# Side-chain swaps in a minibinder against ribosomal RNA small subunit methyltransferase I

Target, bacterial ribosomal RNA small subunit methyltransferase I: MATLFVVGTPIGNLEDITLRALRVLKEVDLILCEDTRVTKRLLSRYDIETSTMSYHAQSKLAKVDKILSLLGEGKNVAIVSDAGTPCISDPGMLLVSQVLERLPLVKIVPIPGPSALVTALSATGISVAEFTFLGFLPHKKGRETLFKEIASSSRVMAFYESPHRVEKSLEALEKFCGAERRIIVARELTKIYEEFVRGTVPEVRTHFAENPDRVRGEFVVIISPRGRLIEDGE

Starting design, an 83-residue minibinder: RILELAKEAMQVVDDNDDLTDSQMRFLERRRLNVIDWVRDGKNEFDRPILIEQFDEMIEIFTDLGQKEIVAYLKEIKKEIKNA

The two are predicted to dock like this:
């Protein structure tokens, strides 16, 4: 019986790979990856020679059918993303959905591993027992509506952002949430230059304006709820 | 050169009304790969991988009829090969 493994991988430090992930990646017949450059560095570091195939949001439907055919033939397949836990904010969810629908006898087995989202949330210092994760924000349609939702939310809101767009997103946060809304921006998680930037939206914007060399890599942006003040023990 | 072309290409992408968010994000991620490659010293291990990624992008966006984006992708690919 074939198995599709959903494998968590490091988010910036190769030491964060789990022992179980290493075994699974060595033993499967095929590794699906988003960016082969990123995945090959991990595989090379741990002497993993397993075949890879790219699978991303723009992959053709024929590739999905090929993957399902391999699973139907009894081949074991692992899916990874560029960093962290796949199938959360990437196209792997479609593959999982297709396997569940079309190959119900195939097992889907998650292999625990890193998540930039959870890693960032754990170090915020605010109550994150309840949060809403928005993935990457839309570029155009629905973007303004989403910032209005963030502004009015009674829960912690979190999203991922790229260095290309982070300044624009911070500008929008200031516009819709106001100059007093507090946020936490995490960057370079698990790397040497790991940083948590905390403050009001304008304070965070000033930080990056004064340190443009720090507008690199991907960002986890965490927004405190509307109307919440810093706790008295500040 | 490569950094200038990548910046111009992203403006064309940002102004395009026919791209989905998924398509725009895909292009943004691949542009970052090239920017990082240039900033990290244009190592020879990554060069053929980047060329392959650009070939894939060119095919995808040609099929979508995105002529201006494809033109930029071809020019960046040429610069990657010559760098």
């Amino acid at each position: 019986m074939a198995t599709l493994f959903v494998v968590g991988t490091p988010i910036g430090n190769l030491e964060d790979i789990t022992l179980r992930a290493l075994r699974v990646l060595k033993e499967v017949d095929l590794i699906l990856c988003e960016d082969t450059r990123v995945t090959k560095r991990l595989l090379s570091r741990y002497d993993i020679e397993t075949s890879t195939m790219s699978y991303h949001a723009q992959s053709k439907l024929a590739k999905v059918d090929k993957i399902l055919s391999l699973l139907g033939e009894g081949k074991n397949v692992a899916i990874v993303s560029d960093a962290g836990t796949p199938c959360i904010s990437d196209p792997g969810m479609l593959l999982v959905s297709q396997v569940l629908e079309r190959l119900p006898l195939v097992k889907i087995v998650p292999i625990p591993g890193p998540s930039a989202l959870v890693t960032a949330l754990s170090a915020t210092g605010i109550s994150v027992a309840e949060f809403t994760f928005l993935g990457f924000l839309p570029h155009k349609k629905g973007r303004e509506t989403l910032f209005k939702e963030i502004a009015s939310s009674s829960r912690v809101m979190a999203f991922y952002e790229s260095p290309h767009r982070v300044e624009k997103s911070l500008e929008a946060l200031e516009k819709f949430c106001g100059a007093e809304r507090r946020i936490i921006v995490a960057r370079e998680l698990t790397k040497i230059y790991e940083e948590f930037v905390r403050g009001t939206v304008p304070e965070v914007r000033t930080h990056f304006a004064e340190n443009p060399d720090r507008v690199r890599g991907e960002f986890v942006v965490i927004i405190s709820p509307r109307g919440r003040l810093i706790e008295d023990g500040e | 050169r490569i950094l200038e072309l990548a910046k111009e290409a992203m403006q064309v992408v940002d102004d395009n009304d026919d791209l989905t968010d998924s398509q725009m994000r895909f292009l943004e991620r691949r542009r970052l790969n090239v920017i990082d490659w240039v900033r990290d010293g244009k190592n020879e291990f990554d060069r053929p991988i980047l060329i392959e990624q650009f070939d894939e992008m060119i095919e995808i966006f040609t099929d979508l009829g995105q002529k201006e984006i494809v033109a930029y992708l071809k020019e960046i690919k040429k610069e990657i090969k010559n760098a």

## The site

The site was polar and built mostly from target loops. It offered acids (E34, D35, D82, E218), a basic helical surface (R37, K40, R41), a loop carrying H56, Q58 and K60, and the neighbouring stretches F136 to K140 and S162 to R165. The binder's helix 2 spanned the site, with helix 1 reaching target K140 and H164, and helix 3 extending from target R37 to K60.

All structures and effects on binding described here were computational estimates, and none was tested experimentally. Each round applied one or two swaps to the incumbent, the best design up to that point.

## Helix 2 against the acidic patch and target H139

Round 1 made the swap R29->K in helix 2, where the arginine formed salt bridges with target D82 and E218. The modelled interface was essentially unchanged, and R29 stayed. The lysine bridged to target E34 and D82 and lay against the latter, suggesting that this acidic patch could accommodate either long, positive side chain.

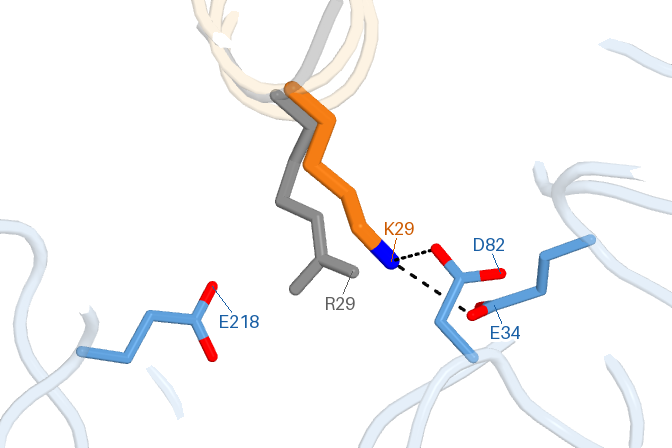
R29->K, with the old side chain in gray, the new one in orange, and target E34, D82 and E218 in blue. Throughout, dashed lines are the polar contacts of just the one model drawn; the text counts only contacts that most of the models share.

In round 2, M24->Y replaced a helix 2 methionine that rested against target H139. The modelled interface improved, and Y24 entered the incumbent. The tyrosine kept that contact and also reached target R165, through both packing and a hydrogen bond. A broad ring with a polar tip probably suited the space between the histidine and the arginine.

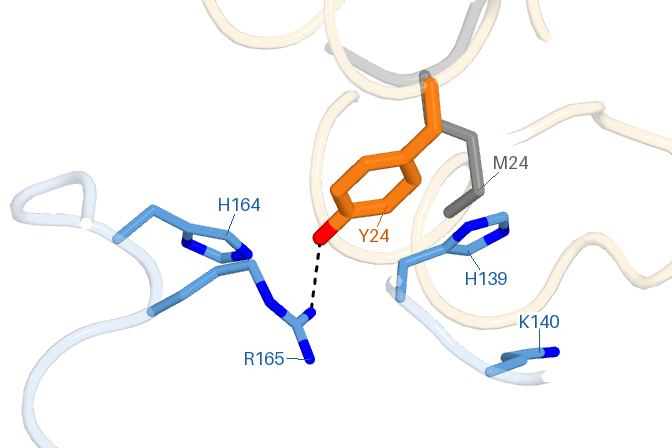
M24->Y beside target H139, K140, H164 and R165.

Round 3 tried Y24->H on the tyrosine now spanning target H139 and R165. The modelled interface deteriorated, so Y24 was retained. The histidine touched only H139, its smaller ring apparently falling short of R165. Nearby, binder D21 lost a hydrogen bond to target H139, while binder D14 gained contacts with that residue.

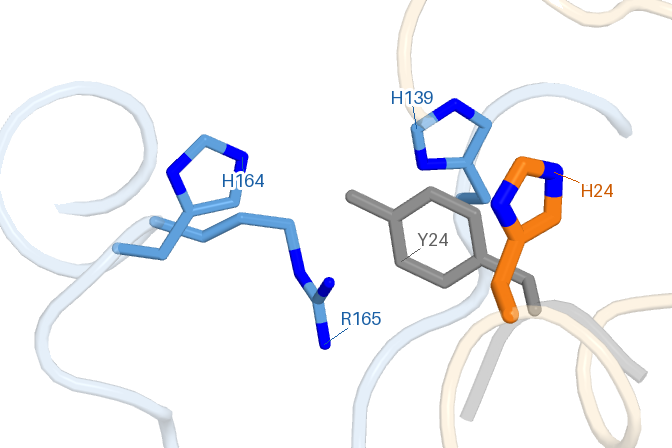
Y24->H with target H139, H164 and R165.

Round 4 combined Y24->F, at the same position between target H139 and R165, with I60->K, at a helix 3 isoleucine that only grazed target H56 and Q58. The pair made the modelled interface deteriorate and was discarded. F24 kept both packing partners but lacked the hydrogen bond to R165, and the new lysine lay against Q58. The missing hydroxyl, the added charge or both could have been responsible.

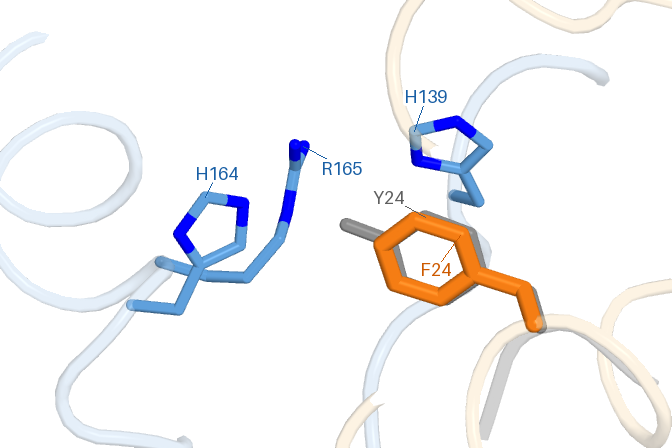
Y24->F with target H139, H164 and R165.

## Helix 3 beside target D35 and R37

In round 5, Q53->R replaced a glutamine that was hydrogen-bonded to target D35. The modelled interface deteriorated, leaving the incumbent in place. Although the arginine formed a salt bridge with D35, binder R30 lost its hydrogen bond to the backbone of target E34, and binder N33 lost its hold on target R37. The larger side chain seemed to have gained its charge pair at its neighbours' expense.

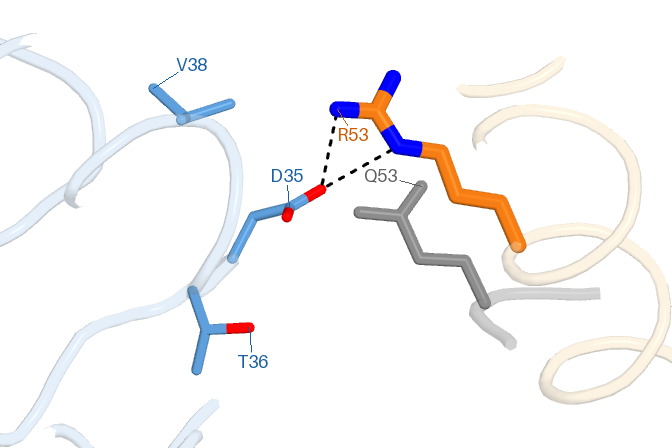
Q53->R near target D35, T36 and V38.

Round 6 introduced L50->F and F54->H in helix 3. The leucine had only brushed target R37, and F54 had no consistent target partner. Together the swaps improved the modelled interface, and both were carried forward. F50 packed against R37, whereas H54 remained out of steady contact. Binder N33 lost its hydrogen bond to R37 in this model, and binder E56 its packing against target H56. An aromatic face suits arginine's flat guanidinium group and may have explained the gain, but neither swap was tested alone.

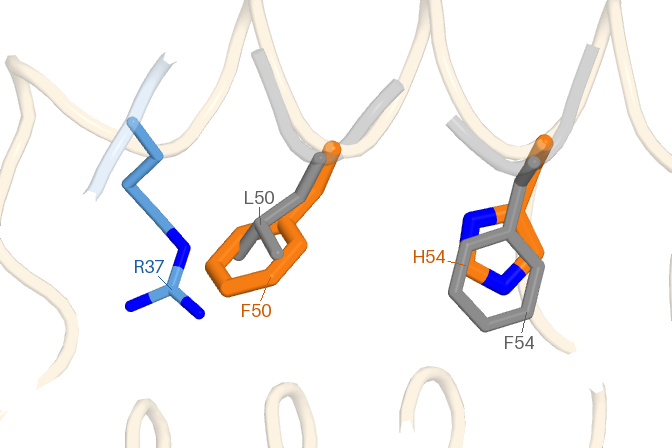
L50->F and F54->H, shown with target R37.

## Helices 1 and 2 and their connecting loop

Round 7 made the swap R31->H at a helix 2 position with no lasting contact to the target. The modelled interface improved, and H31 joined the incumbent. The histidine found no steady partner either, although binder E56 regained its packing against target H56. The contacts did not clearly explain the gain.

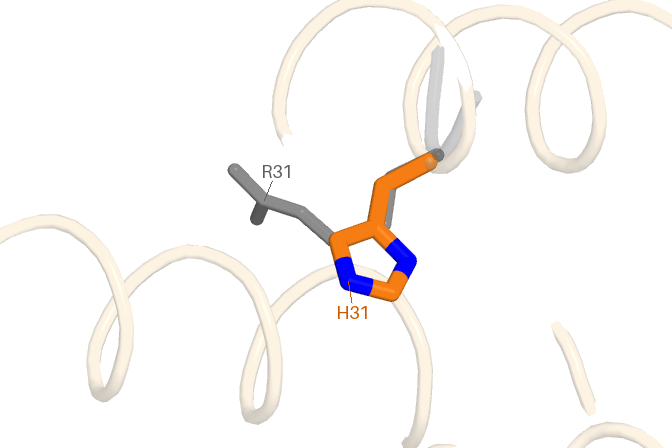
R31->H, with no target residue near enough to be drawn.

In round 8, E28->Y replaced a helix 2 glutamate that hydrogen-bonded to target S162 and lay against H164. With this swap the modelled interface deteriorated, and E28 was kept. The tyrosine still touched H164 but made no bond to S162, and binder D14 lost both its hydrogen bond and its packing with H164. The bulky ring probably disturbed the polar network around that histidine.

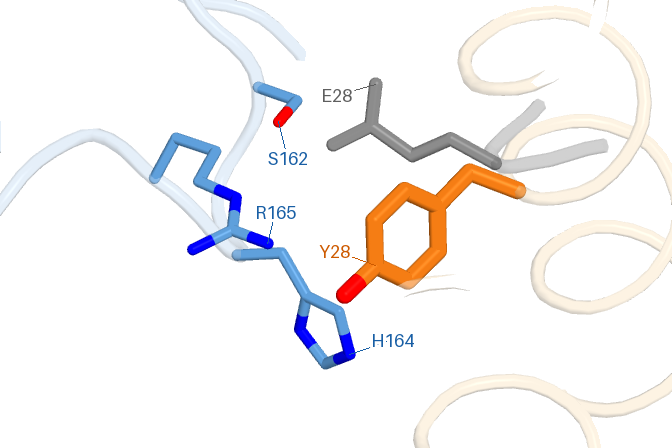
E28->Y beside target S162, H164 and R165.

Round 9 paired D14->Y in helix 1 with L19->Y in the following loop. The aspartate had packed against and hydrogen-bonded to target H164, with a further backbone hydrogen bond to target K140, while the leucine had only skimmed target H139. The modelled interface deteriorated sharply, and neither swap was kept. Y14 retained the backbone bond but lay against H139 and K140, abandoning H164, and Y19 stayed marginal. Loss of the H164 contacts was the likeliest cause, though the pairing left this unproven.

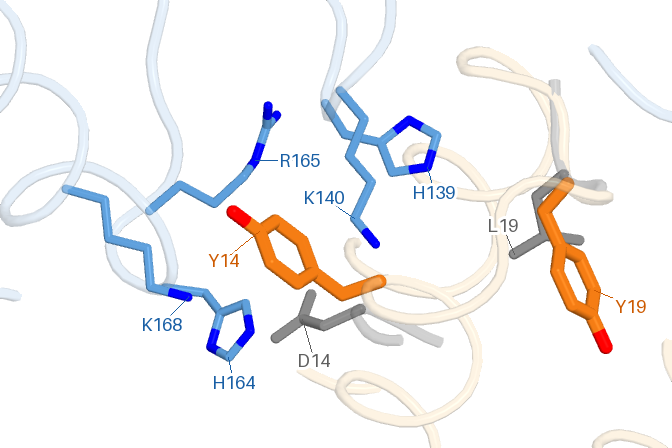
D14->Y and L19->Y with target H139, K140, H164, R165 and K168.

Round 10 applied Y24->N and F50->Q to two rings, the first then packed against target H139 and R165, the second against target R37. A large deterioration of the modelled interface followed, and both rings were retained. N24 touched H139 and hydrogen-bonded to R165 without packing against it, while Q50 scarcely reached R37. Among other losses, binder N33 no longer bonded to target D35. A hydrogen bond apparently could not make up for lost aromatic surface, although each swap's share was unknown.

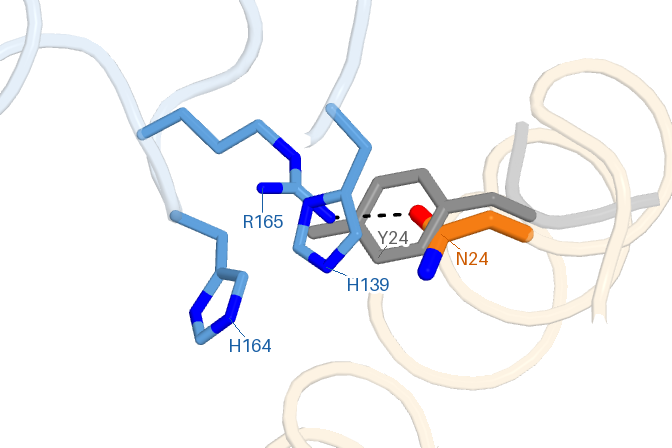
Y24->N with target H139, H164 and R165.

In round 11, E28->Q put an amide in place of the acid that contacted target S162 and H164. The modelled interface held about level, so the incumbent stood. The glutamine traded those contacts for a hydrogen bond to H164, and binder D14 kept its own hold on that histidine. Set beside the tyrosine result, this suggested that size and polar fit mattered more than charge at position 28.

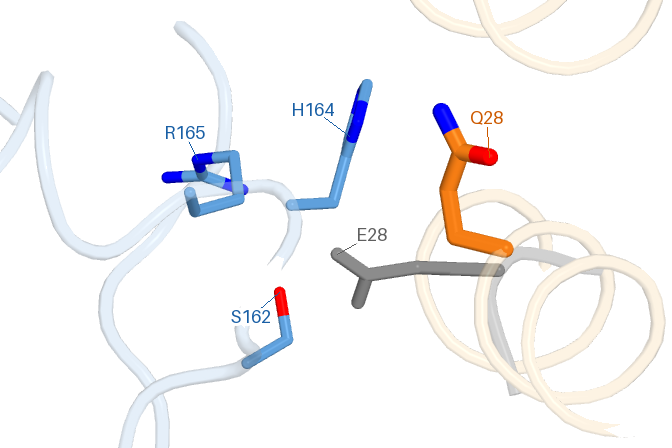
E28->Q beside target S162, H164 and R165.

Round 12 combined D14->N, at the aspartate engaging target K140 and H164, with Q23->I, at a helix 2 glutamine resting on target Q58. The modelled interface deteriorated severely, and the pair was dropped. N14 kept only the backbone bond to K140, and I23 made only glancing contact with Q58. That even a similarly sized amide lost H164 pointed to a role for the carboxylate, but the swap at position 23 may also have contributed.

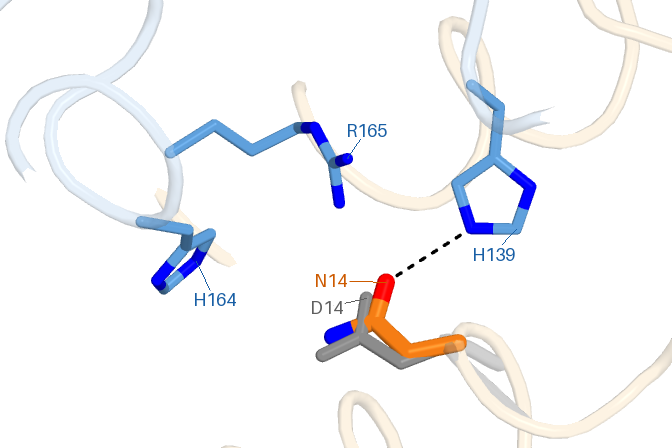
D14->N near target H139, H164 and R165.

Round 13 made the swaps L19->Q and D21->K. The leucine lay at the fringe of target H139, whereas the helix 2 aspartate packed against target P138 and hydrogen-bonded to both the backbone and side chain of H139. The modelled interface deteriorated greatly, and the incumbent remained. Q19 stayed peripheral, while K21 kept P138 but left H139 for target F136, packing there and bonding to its backbone. Binder D14 also exchanged target H164 for a salt bridge with target K168. The charge reversal plausibly rearranged this region, though it was not examined alone.

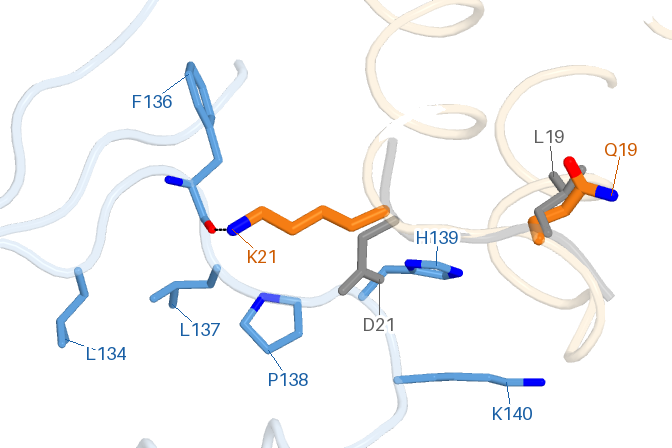
D21->K and L19->Q along target L134, F136, L137, P138, H139 and K140.

## Around target K60, P163 and H164

In round 14, D63->Q replaced a helix 3 aspartate that formed a salt bridge with target K60. Little changed in the quality of the modelled interface, and D63 stayed. The glutamine had no steady target contact, so the bridge probably contributed little, as is common for charge pairs exposed to water.

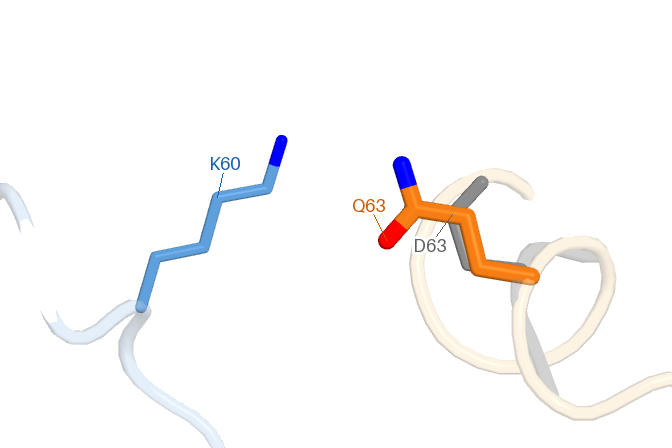
D63->Q with target K60.

Round 15 joined M10->L, at a helix 1 methionine lying against target H164, with I60->V, at the isoleucine grazing target H56 and Q58. The modelled interface neither improved nor deteriorated appreciably, and the swaps were not adopted. L10 preserved the H164 packing and V60 still brushed Q58, consistent with both positions tolerating conservative hydrophobic changes.

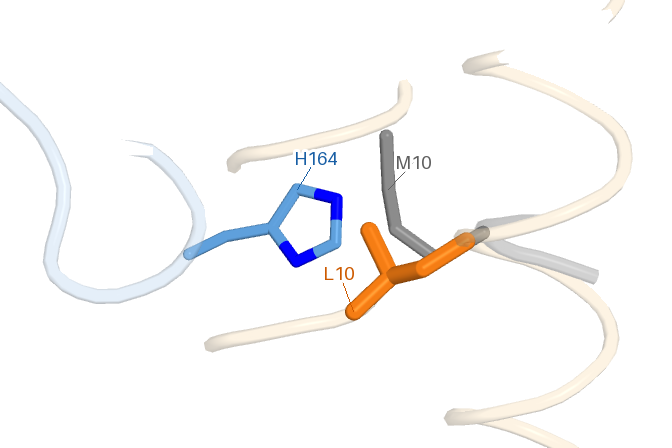
M10->L beside target H164.

Round 16 tried L32->P in helix 2, where the leucine packed against target P163 and H164. The modelled interface deteriorated steeply, and L32 was kept. The proline hardly reached P163, and binder Q23 and N33 lost contacts with target Q58 and D35, respectively. Lacking a backbone amide hydrogen, proline probably distorted the central helix as well as removing hydrophobic contact.

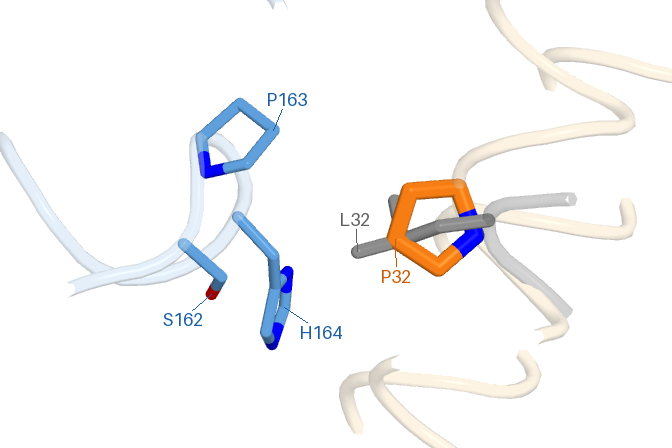
L32->P with target S162, P163 and H164.

## The interface as a whole

The best design was the incumbent from round 7, carrying M24->Y, R31->H, L50->F and F54->H. Its modelled interface was greatly improved over the start and was predicted with confidence.

Final design: RILELAKEAMQVVDDNDDLTDSQYRFLERRHLNVIDWVRDGKNEFDRPIFIEQHDEMIEIFTDLGQKEIVAYLKEIKKEIKNA

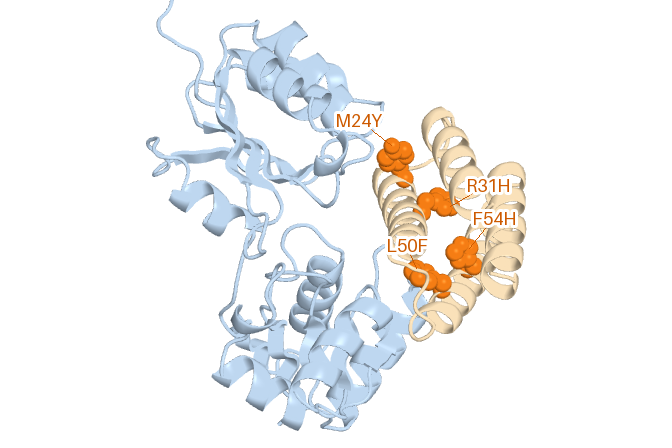
The final complex, with the target in pale blue, the binder in pale orange, and side chains that differ from the start as orange spheres.

The predictions favored an unbroken helix 2 and aromatic side chains against the target's arginines. These were tyrosine at binder position 24, spanning target H139 and R165, and phenylalanine at position 50 against target R37, the latter gained only together with H54. Histidine was also favored at position 31, without an evident contact to account for it.

Around the target's histidines, the predictions favored aspartates at binder positions 14 and 21, facing H164 and H139 respectively, although that evidence came from paired swaps. Target H164 was further served by glutamate or glutamine at position 28, leucine at 32, and methionine or leucine at 10. On the acidic side, arginine or lysine suited position 29, and glutamine was preferred to arginine at 53. The salt bridge from position 63 appeared dispensable.

The changes to avoid, by these predictions, were proline within helix 2, a bulky ring at position 28, smaller polar residues in place of Y24 and F50, and loss of the acids at 14 and 21. A new salt bridge brought no predicted benefit when neighbouring hydrogen bonds were lost along with it.